# Nanobody design against a Lactiplantibacillus DUF5626 protein

The target is a DUF5626 family protein from Lactiplantibacillus.

Target sequence: MCSFTCKARATTHTYSVSEANYSWSASYKVKVVKNKIVKISNVKLHSFTGKIIGYSTAHNAKKATLTIVKSYKIVRTRIRLIATFSHGSLHVKAS

Starting nanobody, numbered sequentially along the chain: QVQLQESGGGLVQPGGSLRLSCAASGTSSSSPAMGWYRQAPGKERELVASIFRYYPPRYAESVEGRFTISRDNVKNTLYLQMNSLKPEDTAMYYCRDFKYFSWGQGTQVTVSS

Here is the predicted structure of the unmutated complex.
Amino acid sequence: MCSFTCKARATTHTYSVSEANYSWSASYKVKVVKNKIVKISNVKLHSFTGKIIGYSTAHNAKKATLTIVKSYKIVRTRIRLIATFSHGSLHVKAS
Amino acid sequence: QVQLQESGGGLVQPGGSLRLSCAASGTSSSSPAMGWYRQAPGKERELVASIFRYYPPRYAESVEGRFTISRDNVKNTLYLQMNSLKPEDTAMYYCRDFKYFSWGQGTQVTVSS
Repeated sequence: MCSFTCKARATTHTYSVSEANYSWSASYKVKVVKNKIVKISNVKLHSFTGKIIGYSTAHNAKKATLTIVKSYKIVRTRIRLIATFSHGSLHVKAS
Repeated sequence: QVQLQESGGGLVQPGGSLRLSCAASGTSSSSPAMGWYRQAPGKERELVASIFRYYPPRYAESVEGRFTISRDNVKNTLYLQMNSLKPEDTAMYYCRDFKYFSWGQGTQVTVSS
């Protein structure tokens, strides 16, 4: 039997996800409990070109996504800042 | 996290100049994007100038030609040179990092007529 001092404490982490480029920057926090994503919080956004007209977040146990909708001139674009949790680490991608 | 500390504000006559500084600490690398905001009493905080790495700076129309943003990557310090100051420039000025979305505590600029 493991002692009570070796439990649970090591299984909760909060990660910061951020990305910046010439057009936009964004960040959010991802809470991971027992190797599962449980919460997205603290969403922050900035647009250097055009306007942000909306955003949404979604997650499952392994993947967090921030979706941003920008309007630049007459064009609307959708940006995703994706964090994927695997093998104890978080991998970040923008598309 | 990054921590930001502004300095260089003060009282100045119309037509005068001030240089604001923003020292950044708490990370080993410079943020790719930083900016200056200001907030006058009773108004919303507005972006005055921003800089992204190696691209030309951007300015609000109200300050273009009078203000210059720059940065020193060795000292990890952001600057705002403010020339030809007007009473309308009176505000609390804030530094912001756009990667970590941190704010400084602000430095007061007062342009008295």

All structures and outcomes described here are computed predictions that have not been checked by measurement.

## CDR1 and CDR2 around target A20 and F48

F52L, in the binder's CDR2, is expected to give a weaker binder than the starting design, which remains the parent. The original ring lies against target A20, N21 and Y22. With leucine the model finds no reliable binding arrangement, suggesting that a branched aliphatic group cannot replace the broad aromatic face.

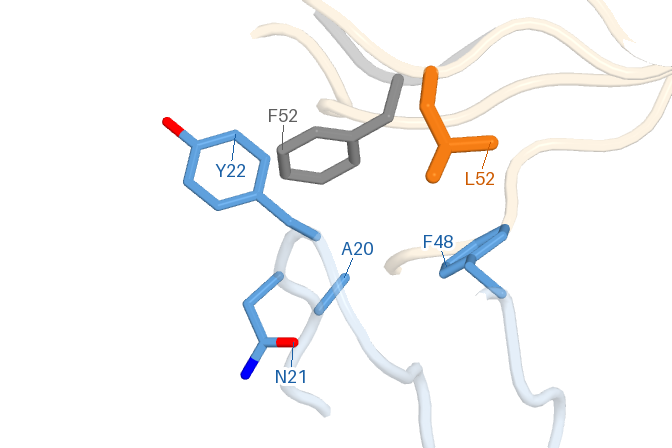
F52L beside target A20, N21, Y22 and F48, with the old side chain gray, the new one orange and target residues blue. Only one of the repeated predictions is pictured each time, with dashes for its possible hydrogen bonds; some don't hold up in repeat predictions, and the text doesn't count them.

A33F/R53S also underperforms in silico and is dropped. In the parent, A33 of CDR1 touches target F48, while R53 of CDR2 has no lasting partner. The variant cannot be placed with confidence. Phenylalanine may be too bulky at 33, though the two swaps are not separated.

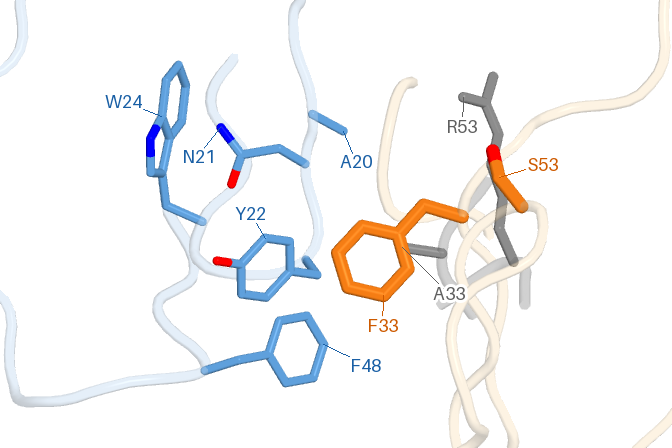
A33F/R53S with target A20, N21, Y22, W24 and F48.

A33V comes out far ahead in the prediction and becomes the parent. Valine keeps alanine's contact with target F48 and also reaches A20 and N21, so its extra methyl groups plausibly fill a small gap. Its neighbors adjust: binder P32 now meets target A20, binder F52 trades target N21 for F48, and binder R58 eases away from target Y22 and F48.

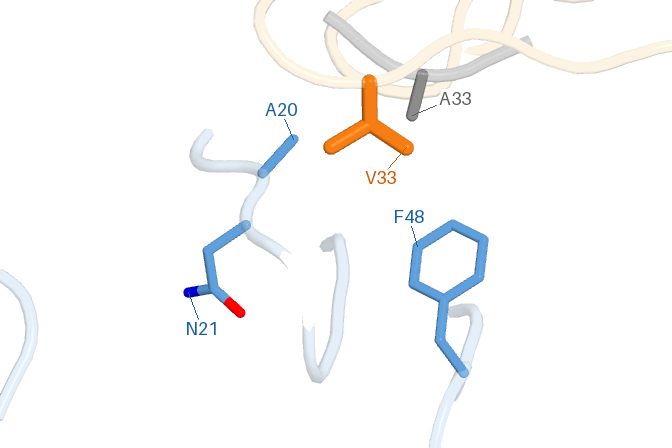
A33V with target A20, N21 and F48.

## Position 101 and the target strands

F101Y, in CDR3, is disfavored by the calculation and is not kept. Phenylalanine spans two target strands, S25 to S27 and K44 to H46. Tyrosine adds hydrogen bonds to the S25 side chain and the S25 and H46 backbone, but gives up packing against L45 and H46. The polar contacts apparently do not repay that loss.

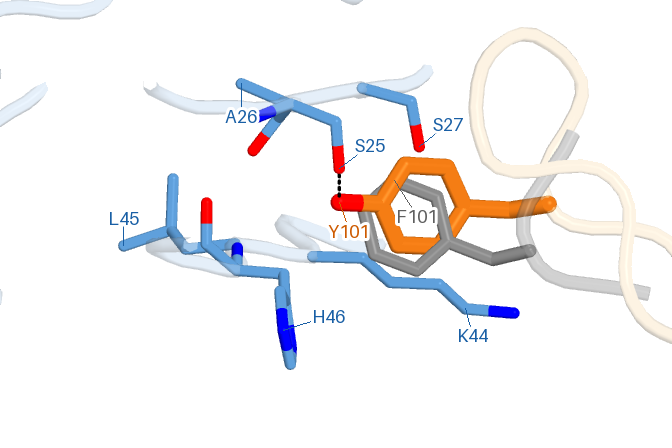
F101Y against target S25 to S27 and K44 to H46.

V33L/F101L is much less likely to bind, by the model. No dependable complex emerges to compare with valine's fit at target A20, N21 and F48 or the ring's coverage of the strands. Leucine could be too large at 33, too small at 101, or both.

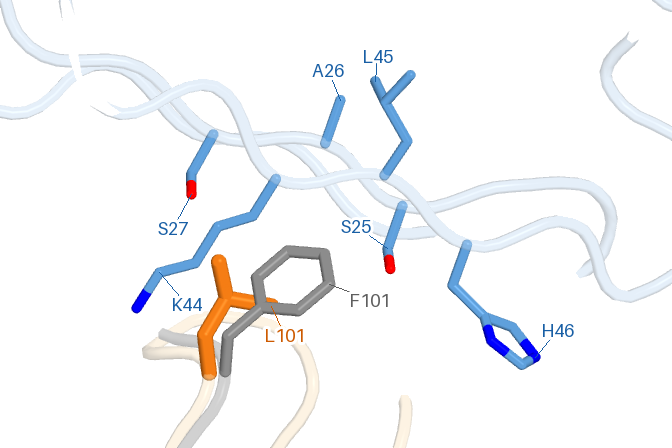
F101L, overlaid on the parent's pose, with target S25 to S27 and K44 to H46.

## Around the target loop residues Y22 and F48

R58K comes out level in the prediction, so the parent stands. Arginine only grazes target F48 and T49, whereas lysine donates a hydrogen bond to the F48 backbone. That bond brings no evident gain, perhaps because it competes with water.

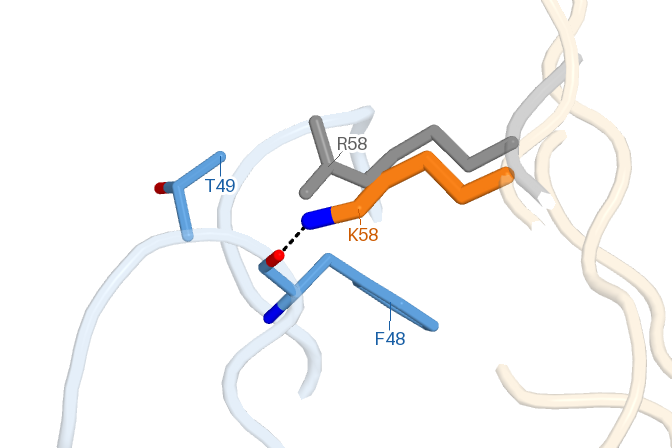
R58K near target F48 and T49.

Y55M performs about the same as the parent in silico and is not adopted here. Both side chains rest against target Y22, which suggests that this CDR2 contact needs some nonpolar surface but does not depend on a ring.

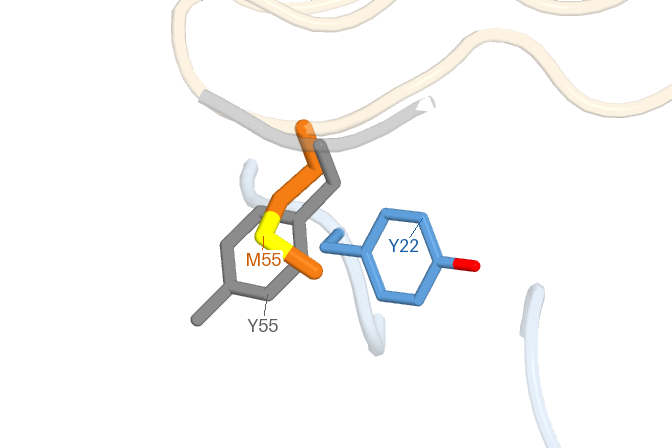
Y55M beside target Y22.

V33N/F98V is strongly disfavored by the calculation. In the parent, binder V33 and F98 both touch target F48, and F98 also lies against target H46 and bonds through its backbone to S25. The variant has no trustworthy pose. Making one side chain polar and shrinking the other probably erodes the hydrophobic cover around F48.

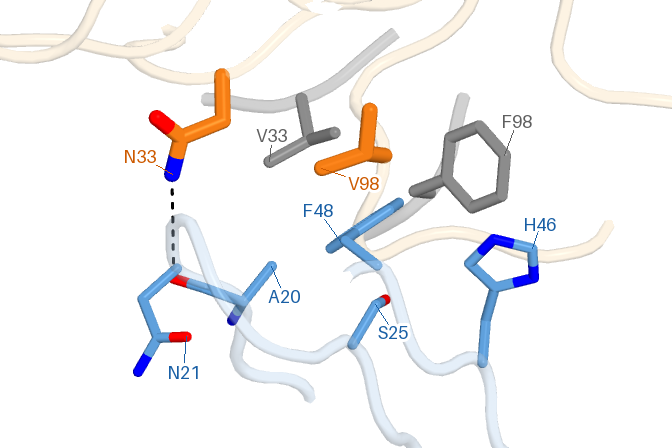
V33N/F98V with target A20, N21, S25, H46 and F48.

R53Y/R58I falls far behind in the prediction. Binder position 53 still has no steady partner, while isoleucine at 58 settles against target Y22 and F48, where arginine made only glancing contact with F48 and T49. These contacts do not explain the result.

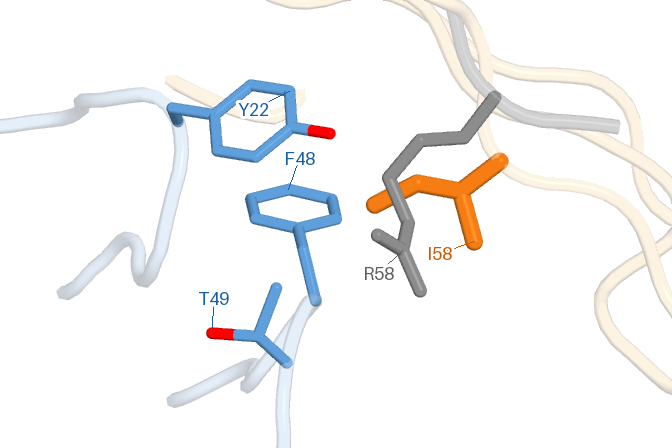
R58I with target Y22, F48 and T49.

## CDR3 along the target strands, with CDR2 alongside

Y55M/K99Y is expected to be a stronger binder, and both swaps pass into the new parent. Lysine at 99 only brushes target S18, A20 and S27. Tyrosine lies along S18, E19 and A20 and forms a backbone hydrogen bond to S18. Binder M55 keeps the contact with target Y22, and binder R58 regains packing and a hydrogen bond there. Since Y55M alone is neutral on the same parent, the gain probably comes from K99Y.

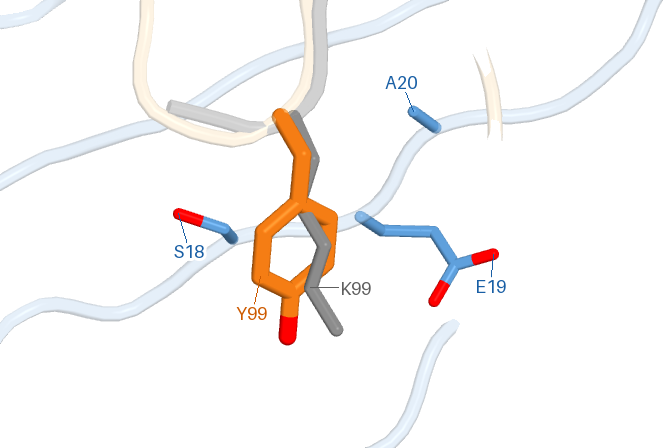
K99Y along target S18, E19 and A20.

S50P/Y99D underperforms by a wide margin in silico. The parent's S50 touches target F48 and its Y99 covers target S18 to A20, but the variant's placement is unresolved. Aspartate may be repelled by target E19, and proline may distort the start of CDR2.

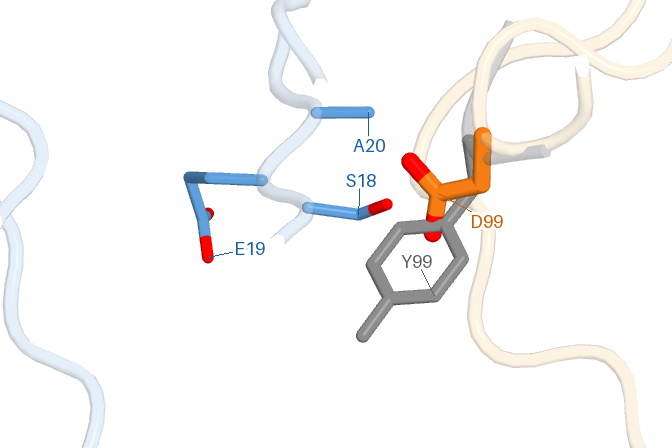
Y99D, overlaid on the parent's pose, with target S18, E19 and A20.

R96H/F98G is expected to be a much weaker binder. Binder R96 scarcely reaches target H46, whereas F98 sits against both H46 and F48. The model settles on no clear complex for the variant. Losing the ring and loosening CDR3 with glycine is a plausible cause, although the histidine may contribute.

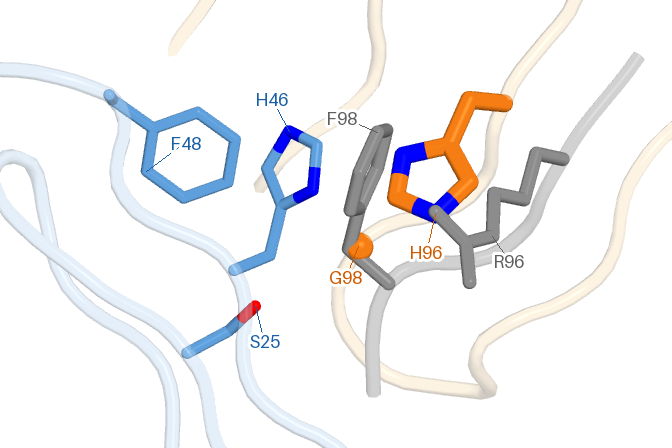
R96H/F98G with target S25, H46 and F48.

R58K/F101W outperforms the parent in silico and replaces it. Tryptophan keeps phenylalanine's contacts with target S25 to S27, K44 and L45, extends to H46 and hydrogen-bonds to S27. Lysine stays against target Y22 but bonds to the F48 backbone, where arginine bonded to Y22. Binder F98 also gains packing against target S25. The earlier neutral result for R58K points toward the larger ring as the source of the gain, but that comparison uses a different parent.

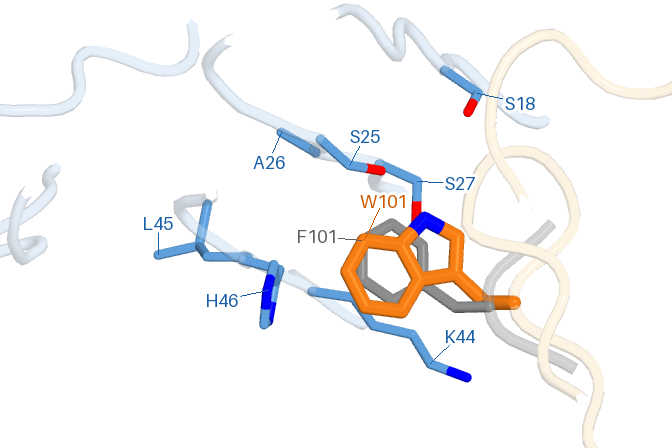
F101W with target S18, S25 to S27 and K44 to H46.

K58R/Y99D comes out far behind this parent in the prediction. It restores arginine near target Y22 and removes the ring from target S18 to A20, leaving no credible docked structure. Arginine is tolerated in earlier parents and both designs with D99 fare poorly, so suspicion falls on the short acidic side chain near target E19.

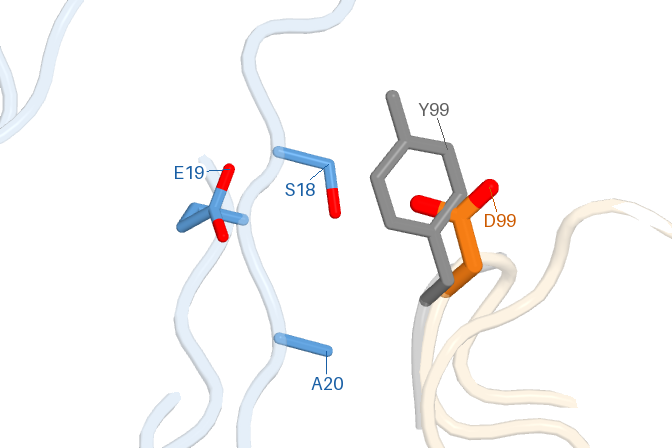
Y99D, superposed on the parent's pose, beside target S18, E19 and A20.

## Positions 98 and 99 and the neighboring loops

F98Y is less likely to bind, by the model, and phenylalanine stays. Tyrosine retains the backbone hydrogen bond to target S25 and the packing against S25, H46 and F48, so the contacts do not account for the drop. One possibility is the cost of partly burying a hydroxyl.

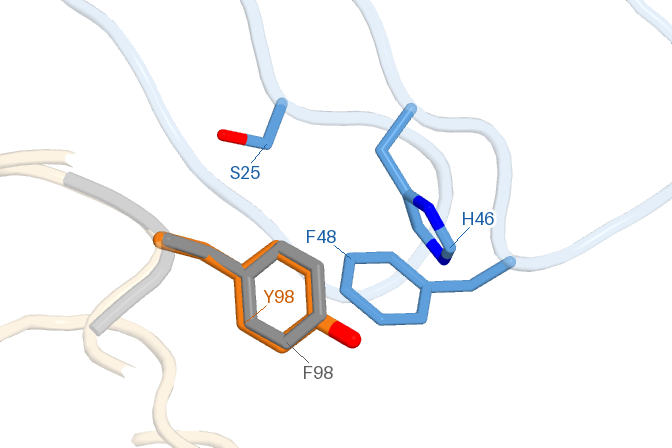
F98Y with target S25, H46 and F48.

S50E/Y99M is heavily disfavored by the calculation. Glutamate touches target F48 as serine does, but brings a charge beside its nonpolar ring. Methionine keeps tyrosine's contacts with target S18 and E19, including the backbone bond, yet misses A20. Binder F52 also loses target N21. Either the charge or the thinner packing could be responsible.

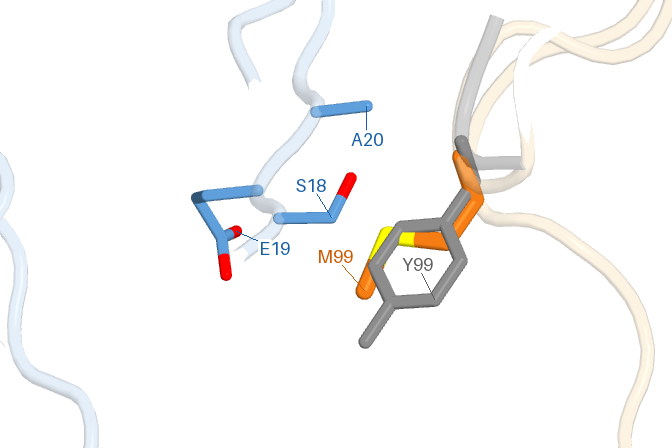
Y99M along target S18, E19 and A20.

P32K/Y99F is far less likely to bind, by the model. Lysine keeps proline's contact with target A20 and adds a salt bridge to E19, while phenylalanine reproduces tyrosine's contacts from S18 to A20. Nothing in these contacts explains the decline. Proline's rigidity in CDR1 or the tyrosine hydroxyl may matter.

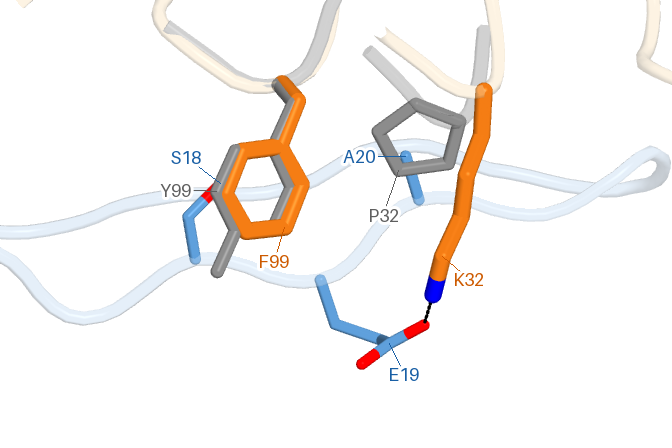
P32K/Y99F with target S18, E19 and A20.

F52M/F98M underperforms sharply in silico. Both parent rings touch target F48, with binder F52 also meeting target N21 and Y22, and binder F98 meeting target S25 and H46. The methionine design yields no convincing pose, suggesting that flexible hydrophobic chains cannot replace both rings at once.

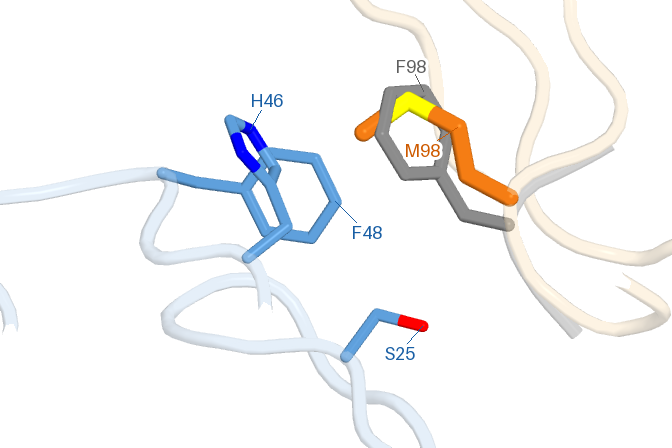
F98M with target S25, H46 and F48.

F98S is expected to be a far weaker binder, and the parent is retained. Serine is presumably too small and polar to cover target S25, H46 and F48 as the ring does, and the binding mode becomes uncertain. Serine could in principle make the same backbone hydrogen bond, so the side chain itself appears to matter.

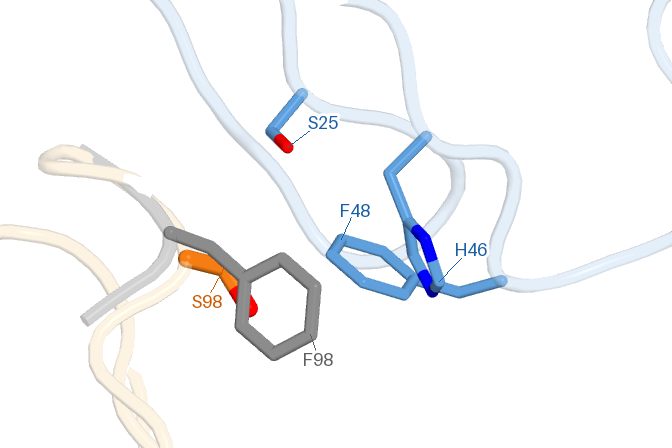
F98S with target S25, H46 and F48.

## The complete interface

The best design overall carries A33V/Y55M/R58K/K99Y/F101W. It comes out far ahead of the starting nanobody in the prediction, and its interface is modelled with confidence.

Final sequence: QVQLQESGGGLVQPGGSLRLSCAASGTSSSSPVMGWYRQAPGKERELVASIFRYMPPKYAESVEGRFTISRDNVKNTLYLQMNSLKPEDTAMYYCRDFYYWSWGQGTQVTVSS

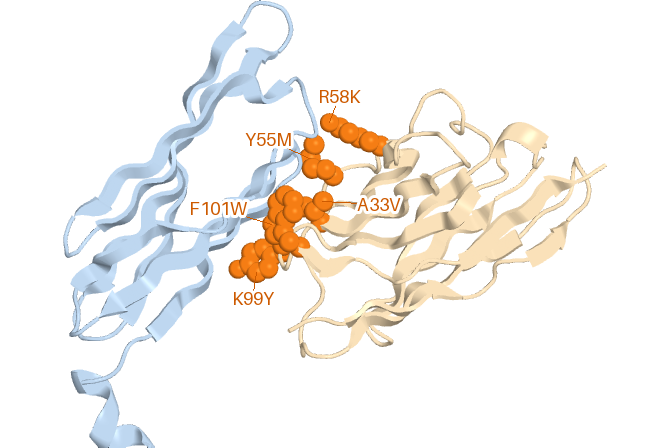
The final complex, with the target pale blue, the binder pale orange and side chains that differ from the start as orange spheres.

The predictions favor an aromatic CDR3 laid across the target's strands. They prefer phenylalanine at 98 against target H46 and F48, tyrosine at 99 along target S18 to A20, and probably tryptophan at 101 across target S25 to S27 and K44 to H46. Backbone hydrogen bonds from binder 98 and 99 accompany this packing.

Around target F48, they favor a compact hydrophobic valine at binder position 33 and a ring at 52, with binder S50 and framework L47 completing the contact. Binder P32 rests against target A20 nearby. The positions facing target Y22 are more forgiving: tyrosine or methionine serves at 55, and arginine or lysine at 58.

The calculation disfavors every tested design that replaces binder F52 or F98. It also disfavors those with a bulkier or polar residue at 33, or an acid at 50 or 99, though that evidence comes from paired swaps. An added hydrogen bond or salt bridge is no assurance of stronger predicted binding. The designs that come out ahead all extend close packing against the target.